# An antibody against a glyoxalase-family protein, one mutation at a time

The surface this antibody covers is a set of beta strands and their neighbouring loops, offering a mix of arginines, histidines, nonpolar side chains and exposed backbone. It belongs to a glyoxalase/bleomycin resistance protein/dioxygenase from Actinomycetota.

Target sequence: MPRFHHANLGMPPGLDEREGAFLVGVLGYRKLVPPAELVGRAQWYEADDGSQIHLSVDPDHRPAARAHTAIEVDDGVEGRLDTAGVPYRSANAGDLVVIFCDDPAGNHWELRRPLSR

Starting antibody variable domains: VH: QVQLVQSGAEVKKPGASVKVSCKASGYTFTFYEMHWVRQAPGQGLEWMGYIEPDDGDTKYNEKFKGKATMTSDTSASTAYMELSSLRSDDTAVYYCARLMPILYVFDYWGQGTTVTVSS VL: DIVMTQSPSTLSASVGDRVTITCKASQSIGNGLAWYQQKPGKAPKLLISDLLLIWSGVPSRFSGSGSGTEFTLTISSLQPDDFATYFCQQVYDDPSTFGQGTKLEIK

In silico complex, binder last:
Amino acid sequence: MPRFHHANLGMPPGLDEREGAFLVGVLGYRKLVPPAELVGRAQWYEADDGSQIHLSVDPDHRPAARAHTAIEVDDGVEGRLDTAGVPYRSANAGDLVVIFCDDPAGNHWELRRPLSR
Amino acid sequence: QVQLVQSGAEVKKPGASVKVSCKASGYTFTFYEMHWVRQAPGQGLEWMGYIEPDDGDTKYNEKFKGKATMTSDTSASTAYMELSSLRSDDTAVYYCARLMPILYVFDYWGQGTTVTVSS
Amino acid sequence: DIVMTQSPSTLSASVGDRVTITCKASQSIGNGLAWYQQKPGKAPKLLISDLLLIWSGVPSRFSGSGSGTEFTLTISSLQPDDFATYFCQQVYDDPSTFGQGTKLEIK
């Protein structure tokens, strides 16, 4: 039975703190310590369900033209996006709100939450 | 607030060229493809092609290869489309539109640039 | 190229009516369809994508349905602001193509 473990995304050098602020402060991940041989070259983050996002430093990183990551988020995400000054656009899909935004490295995100009561 | 502001209307003679600009604001220009769509008078919409501003890569609808040239200036957050060897059937409104990557739809459009080609 | 055919070409309706606009694709496009509204002299405005995504700022009276080759846009209770031309777009294959449009007119 497959279970999601992690996805690896790229970032250019110099965005470590800004990517961390996005993943932790906006999305709600917690930062992990990567293996010692990857310190300075990778940053790891974990959600409550144990799934992870890994960021690899890549000087040639470019935003993917069409690829994205989708996660479930809590009701507070729009407020955190607003506070962080992150542009986003939303749509209703039945009883879901679907939110589209970018991280500092240009990776595209789809954030999904129930329609609030 | 995302905005795409295009250059003004152009009147040209057959055989001339025209370059339409599309200045983007309110988002990171290099994160999104910029597409061009034309609308001939009284007609529907035709996809022309796109540019990826981060590396300058382009893709054209086959109908417009050799007619249209798409470029960008990332320092000015501006996309350009040049039409060459204009003919009267190039008369149209030309739109720039930002691609929404997840669903491949155009979520923001410029106001349009009317190009009129007459003898 | 995938041909998108809208029907009807023109639709006359009254405020309060339920209206339906149909878009047919010349081959299956899965759910890869969007609906746009265009008023005279203005750029198209994205209404609905992938059938169910109703973008923020679009009134809830707008809905989409269908899959494969046949798709519909429905306005459940027509308002004065809804008189415009509507386009479908397939986003399944290059080149992306649009329907020829449906002009919705006041009766």

Every structure and binding effect here comes from a prediction model, so treat each as a plausible guess rather than a measurement.

Numbering runs sequentially along each chain. Antibody residues are marked heavy or light, and unmarked residues belong to the target. Each trial makes one mutation in the incumbent, the best design so far.

## CDR-L2 and the base of CDR-H3

Problem: What does light L52I, in CDR-L2, do to binding?

Solution: Predicted binding is unchanged. Leucine only grazes target N92 and A93, and isoleucine does the same. Moving a branch point probably matters little so far out on the rim. The starting design remains the incumbent.

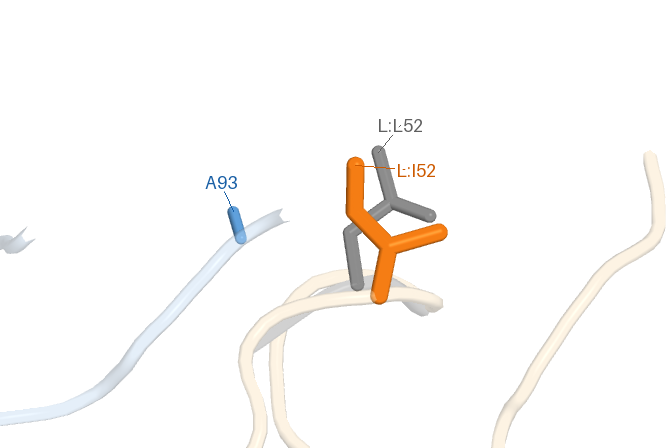
Light L52I beside target A93, with the old side chain gray, the new one orange and the target blue. Only one of the repeated predictions is pictured each time, with dashes for its possible hydrogen bonds; the text goes by what most predictions agree on, which may be fewer bonds.

Problem: How does heavy D107Y, at the base of CDR-H3, fare?

Solution: It is predicted to bind about as well, and is not kept. The aspartate's backbone hydrogen-bonds to target R89, whereas tyrosine rests against P87. The antibody also sits in a different pose, so this is more than a local exchange of contacts.

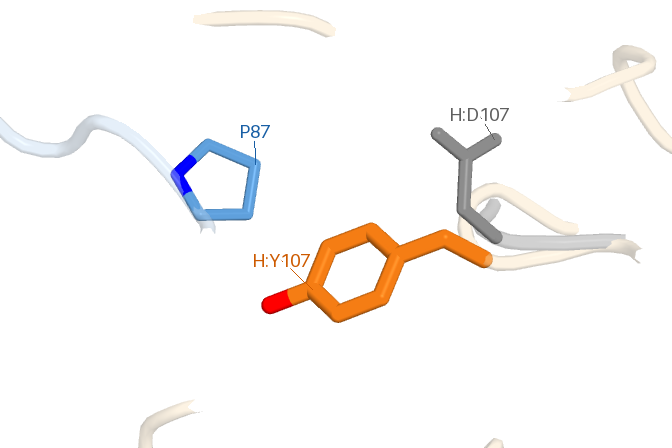
Heavy D107Y near target P87, with the old binder overlaid on the new pose.

## The heavy-chain loops

Problem: What happens with heavy Y50W in CDR-H2?

Solution: Predicted binding stays level, so tyrosine remains. It just brushes target R66, and tryptophan, despite its larger ring system, finds no lasting contact.

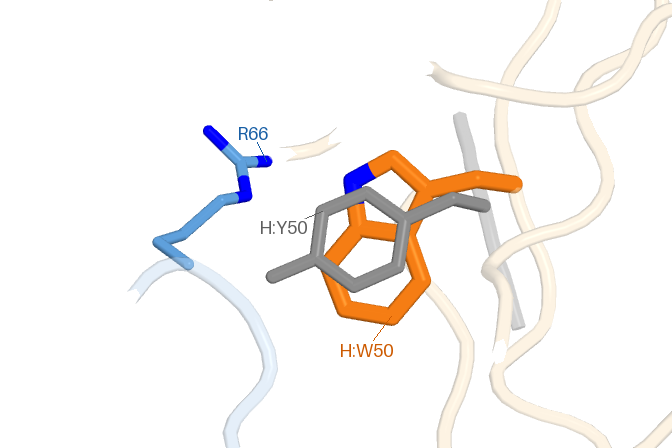
Heavy Y50W and target R66.

Problem: What is the effect of heavy F31S in CDR-H1?

Solution: Predicted binding is much weaker, and the mutation is dropped. Phenylalanine lies against target P63, D102, A105 and G106. Serine keeps P63 and G106, hydrogen-bonds to the G106 backbone and uses its own backbone to bond to H108. Heavy L99 also loses target R66. The new hydrogen bonds apparently cannot replace the surface the ring covers.

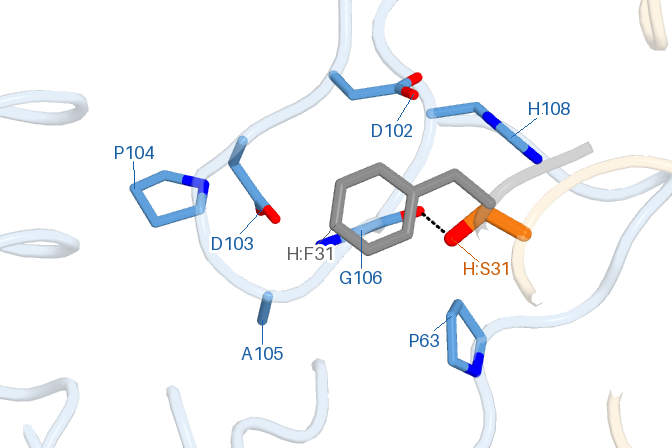
Heavy F31S among target P63, D102, A105, G106 and H108.

Problem: Back in CDR-H2, how does heavy Y50F compare?

Solution: Predicted binding is essentially the same. Removing the hydroxyl ends the glancing contact with target R66. Since tryptophan also gives it up at no cost, that contact seems dispensable. The incumbent stands.

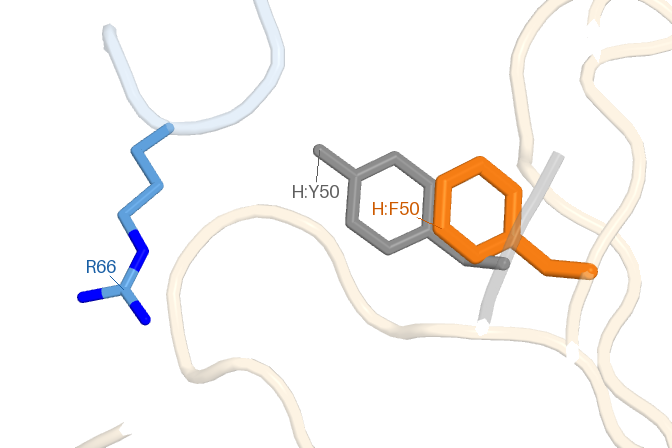
Heavy Y50F and target R66.

Problem: What comes of heavy I102H, in the middle of CDR-H3?

Solution: It is predicted to bind neither better nor worse, and is set aside. Isoleucine sits against target H68 and F100. Histidine retains those, reaches H108 and hydrogen-bonds to the W109 backbone. The cost of burying a rigid polar ring may offset these additions.

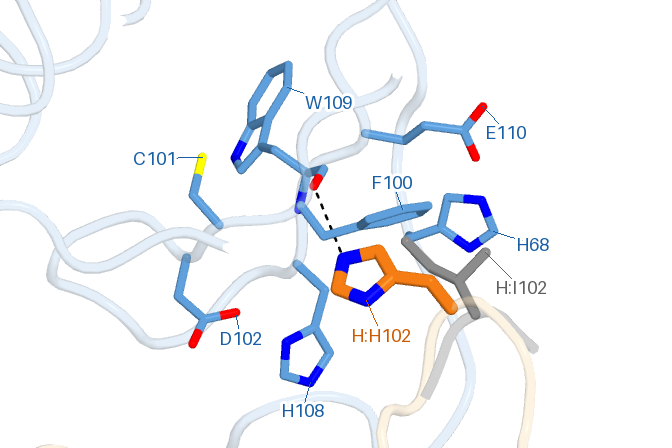
Heavy I102H with target H68, F100, H108 and W109.

Problem: How does CDR-H1 respond to heavy F31Q?

Solution: The mutation is predicted to diminish binding sharply, so phenylalanine stays. Of the ring's contacts with target P63, D102, A105 and G106, glutamine holds only G106, and heavy L99 again leaves R66. A flexible polar chain seems a poor substitute for a broad, flat face.

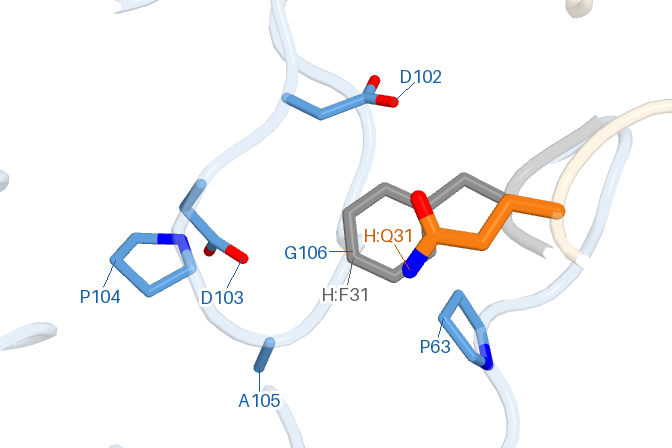
Heavy F31Q beside target P63 and the stretch from D102 to G106.

Problem: What does heavy D54W do in CDR-H2?

Solution: Predicted binding holds steady, and the incumbent does too. Aspartate skims target R62 and P63, while tryptophan settles against them. Heavy L99 loses its contact with R66, however, so gain and loss may cancel.

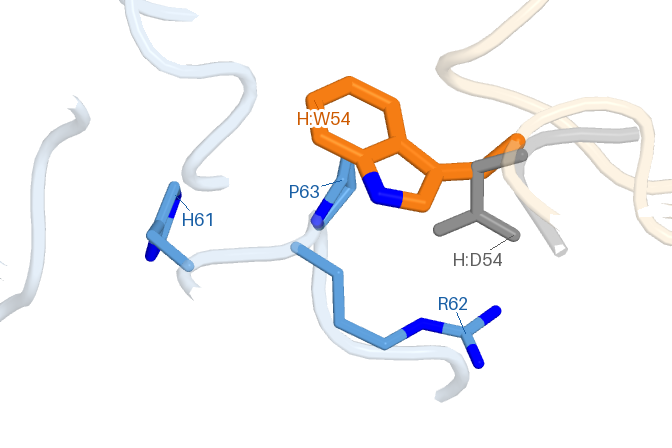
Heavy D54W near target H61, R62 and P63.

## CDR-H3 and the CDR-H2 rim

Problem: What follows from heavy Y108A, at the end of CDR-H3?

Solution: Predicted binding is unchanged. Tyrosine leans on target R89, while alanine has no stable contact, and heavy R98 now lies near the similarly charged R89. Both changes look unfavorable, so the contacts do not explain the tolerance. Tyrosine is retained.

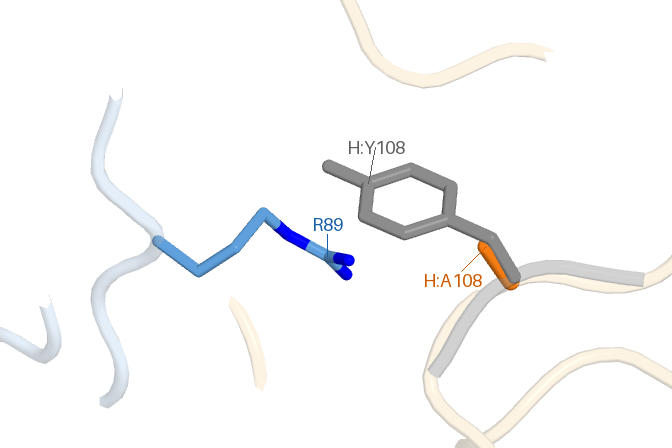
Heavy Y108A and target R89.

Problem: How does heavy I102Q, within CDR-H3, fare?

Solution: Predicted binding is stronger, and this variant becomes the incumbent. Glutamine preserves isoleucine's contacts with target H68 and F100 and adds a hydrogen bond to the W109 backbone. The backbone of heavy F31 also gains a bond to H108. Histidine reaches W109 too, without benefit, so that bond alone is not the explanation. Perhaps the slimmer, more flexible glutamine makes it with less strain.

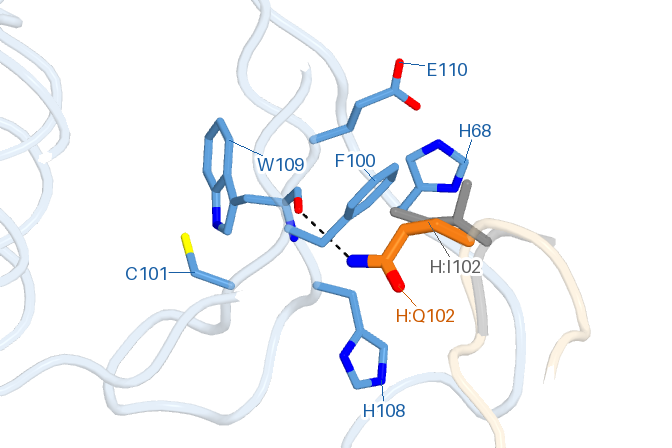
Heavy I102Q with target H68, F100, H108 and W109.

Problem: What is the effect of heavy D54E in CDR-H2?

Solution: The variant is predicted to bind about equally well, and is not adopted. In this incumbent, aspartate forms a salt bridge with target R62. The longer glutamate simply rests against that arginine, and heavy F31 loses its backbone bond to H108. Together with the tryptophan result, this suggests a permissive position.

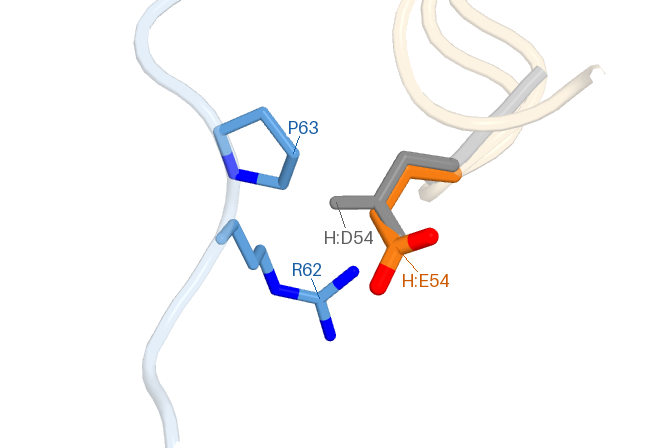
Heavy D54E beside target R62 and P63.

## Around target R89

Problem: What happens with light W55F in CDR-L2?

Solution: It is predicted to boost binding, and joins heavy I102Q in the incumbent. Tryptophan touches target R89, S90, A91 and F100. Phenylalanine keeps only R89 and A91, and light L53 loses A93. Lost contacts do not explain a gain, though a smaller ring might let the loop lie more comfortably along the target strand.

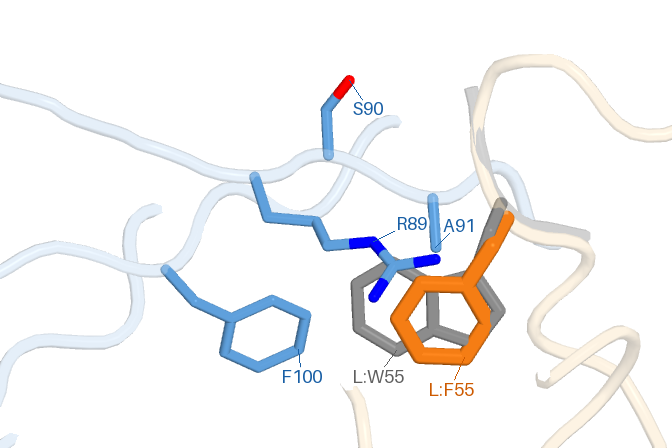
Light W55F with target R89, S90, A91 and F100.

Problem: How does the base of CDR-H3 take heavy D107W?

Solution: Predicted binding is greatly reduced, so aspartate stays. Its backbone hydrogen bond to target R89 gives way to tryptophan packing, and light F55 loses R89. Heavy F31 also loses D102 and its bond to H108. New contacts from heavy Q102 to C101 and H108, and a hydrogen bond from heavy Y108 to R89, do not compensate. Bulk here may unsettle this particular arrangement, since tyrosine is tolerated in an earlier design with a different pose.

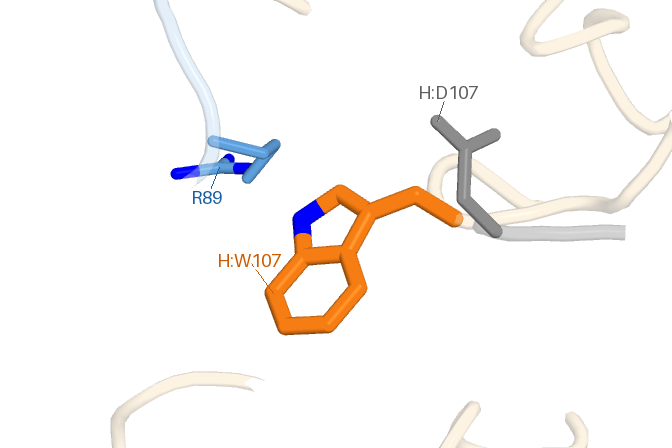
Heavy D107W and target R89.

## CDR-H1 and CDR-L2

Problem: What does heavy F31G do in CDR-H1?

Solution: This variant is predicted to bind worse, and is discarded. Glycine preserves the backbone bond to target H108 but gives up the packing against P63, D102, A105 and G106. Heavy E33 gains packing with R66, and heavy P101 with A65, without making up the difference. As with serine and glutamine, the missing ring is the likely cause.

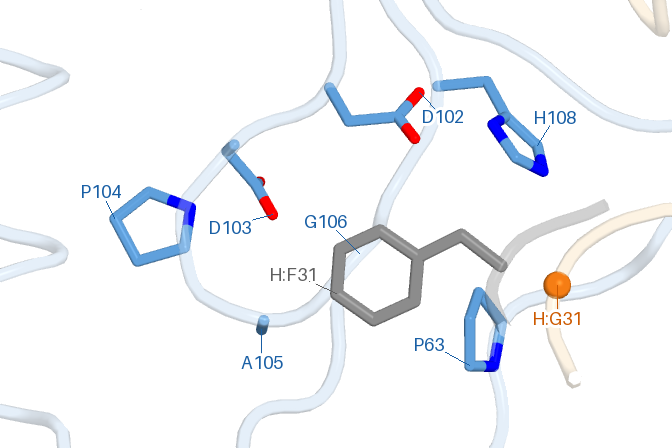
Heavy F31G among target P63, D102, A105, G106 and H108.

Problem: One position along, what does heavy Y32T do?

Solution: Predicted binding is improved, and the mutation is carried forward. Tyrosine hydrogen-bonds to target D102 and lies against D102 and H108, whereas threonine makes no consistent contact. Elsewhere, heavy Q102 gains a hydrogen bond to the C101 backbone and packing against H108. Heavy F31 loses P63 and its bond to H108, and heavy L99 loses R66. The smaller residue may let CDR-H3 seat better, but the same glutamine contacts appear with heavy D107W, so they do not guarantee a gain.

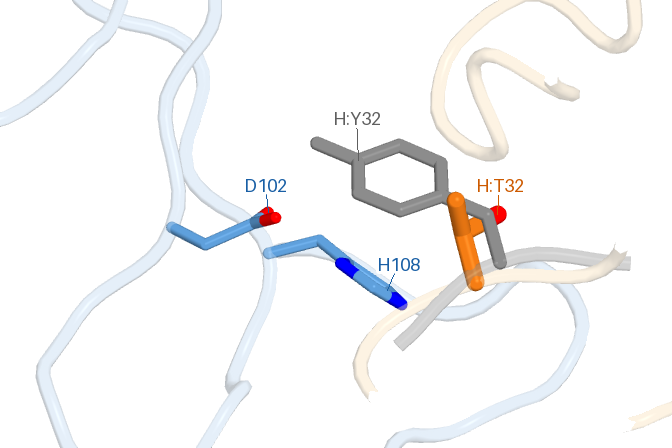
Heavy Y32T near target D102 and H108.

Problem: How does light F55M, in CDR-L2, compare?

Solution: Predicted binding is much the same, so phenylalanine stays. Methionine touches target R89 and A91 just as the ring does, suggesting that moderate nonpolar bulk matters more here than aromaticity.

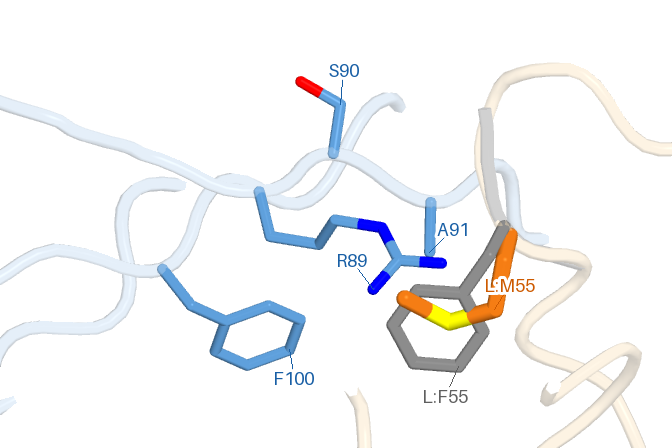
Light F55M with target R89, S90, A91 and F100.

## The whole interface

The best design of the series carries heavy I102Q, heavy Y32T and light W55F. It is predicted to bind far better than the start, and its interface is modelled with confidence.

Final sequence: VH: QVQLVQSGAEVKKPGASVKVSCKASGYTFTFTEMHWVRQAPGQGLEWMGYIEPDDGDTKYNEKFKGKATMTSDTSASTAYMELSSLRSDDTAVYYCARLMPQLYVFDYWGQGTTVTVSS VL: DIVMTQSPSTLSASVGDRVTITCKASQSIGNGLAWYQQKPGKAPKLLISDLLLIFSGVPSRFSGSGSGTEFTLTISSLQPDDFATYFCQQVYDDPSTFGQGTKLEIK

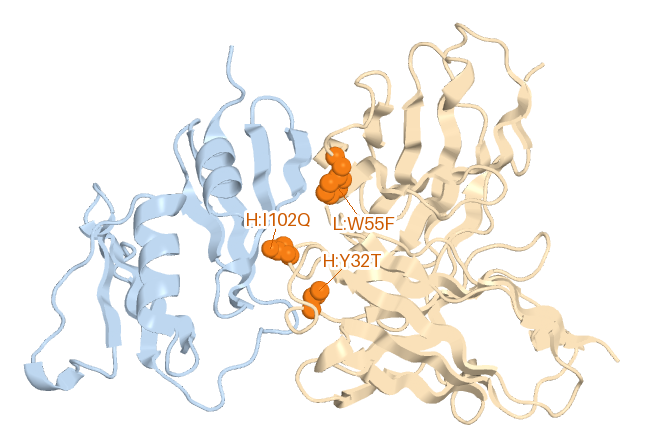
The final complex, with the target pale blue, the binder pale orange and side chains that differ from the start as orange spheres.

The predictions favor an interface carried by CDR-H1, CDR-H3 and CDR-L2. At heavy 31 they favor phenylalanine, spread over target D102, A105 and G106. At heavy 102 they favor glutamine, which packs against H68, F100 and H108 while bonding to the backbone of C101 and W109. Light 55 does best with a medium nonpolar side chain, phenylalanine or methionine, against R89 and A91.

Other contacts in the final model go untested. Heavy M100 and heavy L103 meet target F100, heavy Y104 meets R66, and light I54 and light S56 pair backbone to backbone with N92 and S90. Heavy positions 50, 54 and 108 tolerate the mutations tried but gain nothing from them.

For strong predicted binding, avoid small or polar replacements at heavy 31 and tryptophan at heavy 107. Avoid choosing a residue just because it touches more of the target, too: threonine is favored over tyrosine at heavy 32, and phenylalanine over tryptophan at light 55.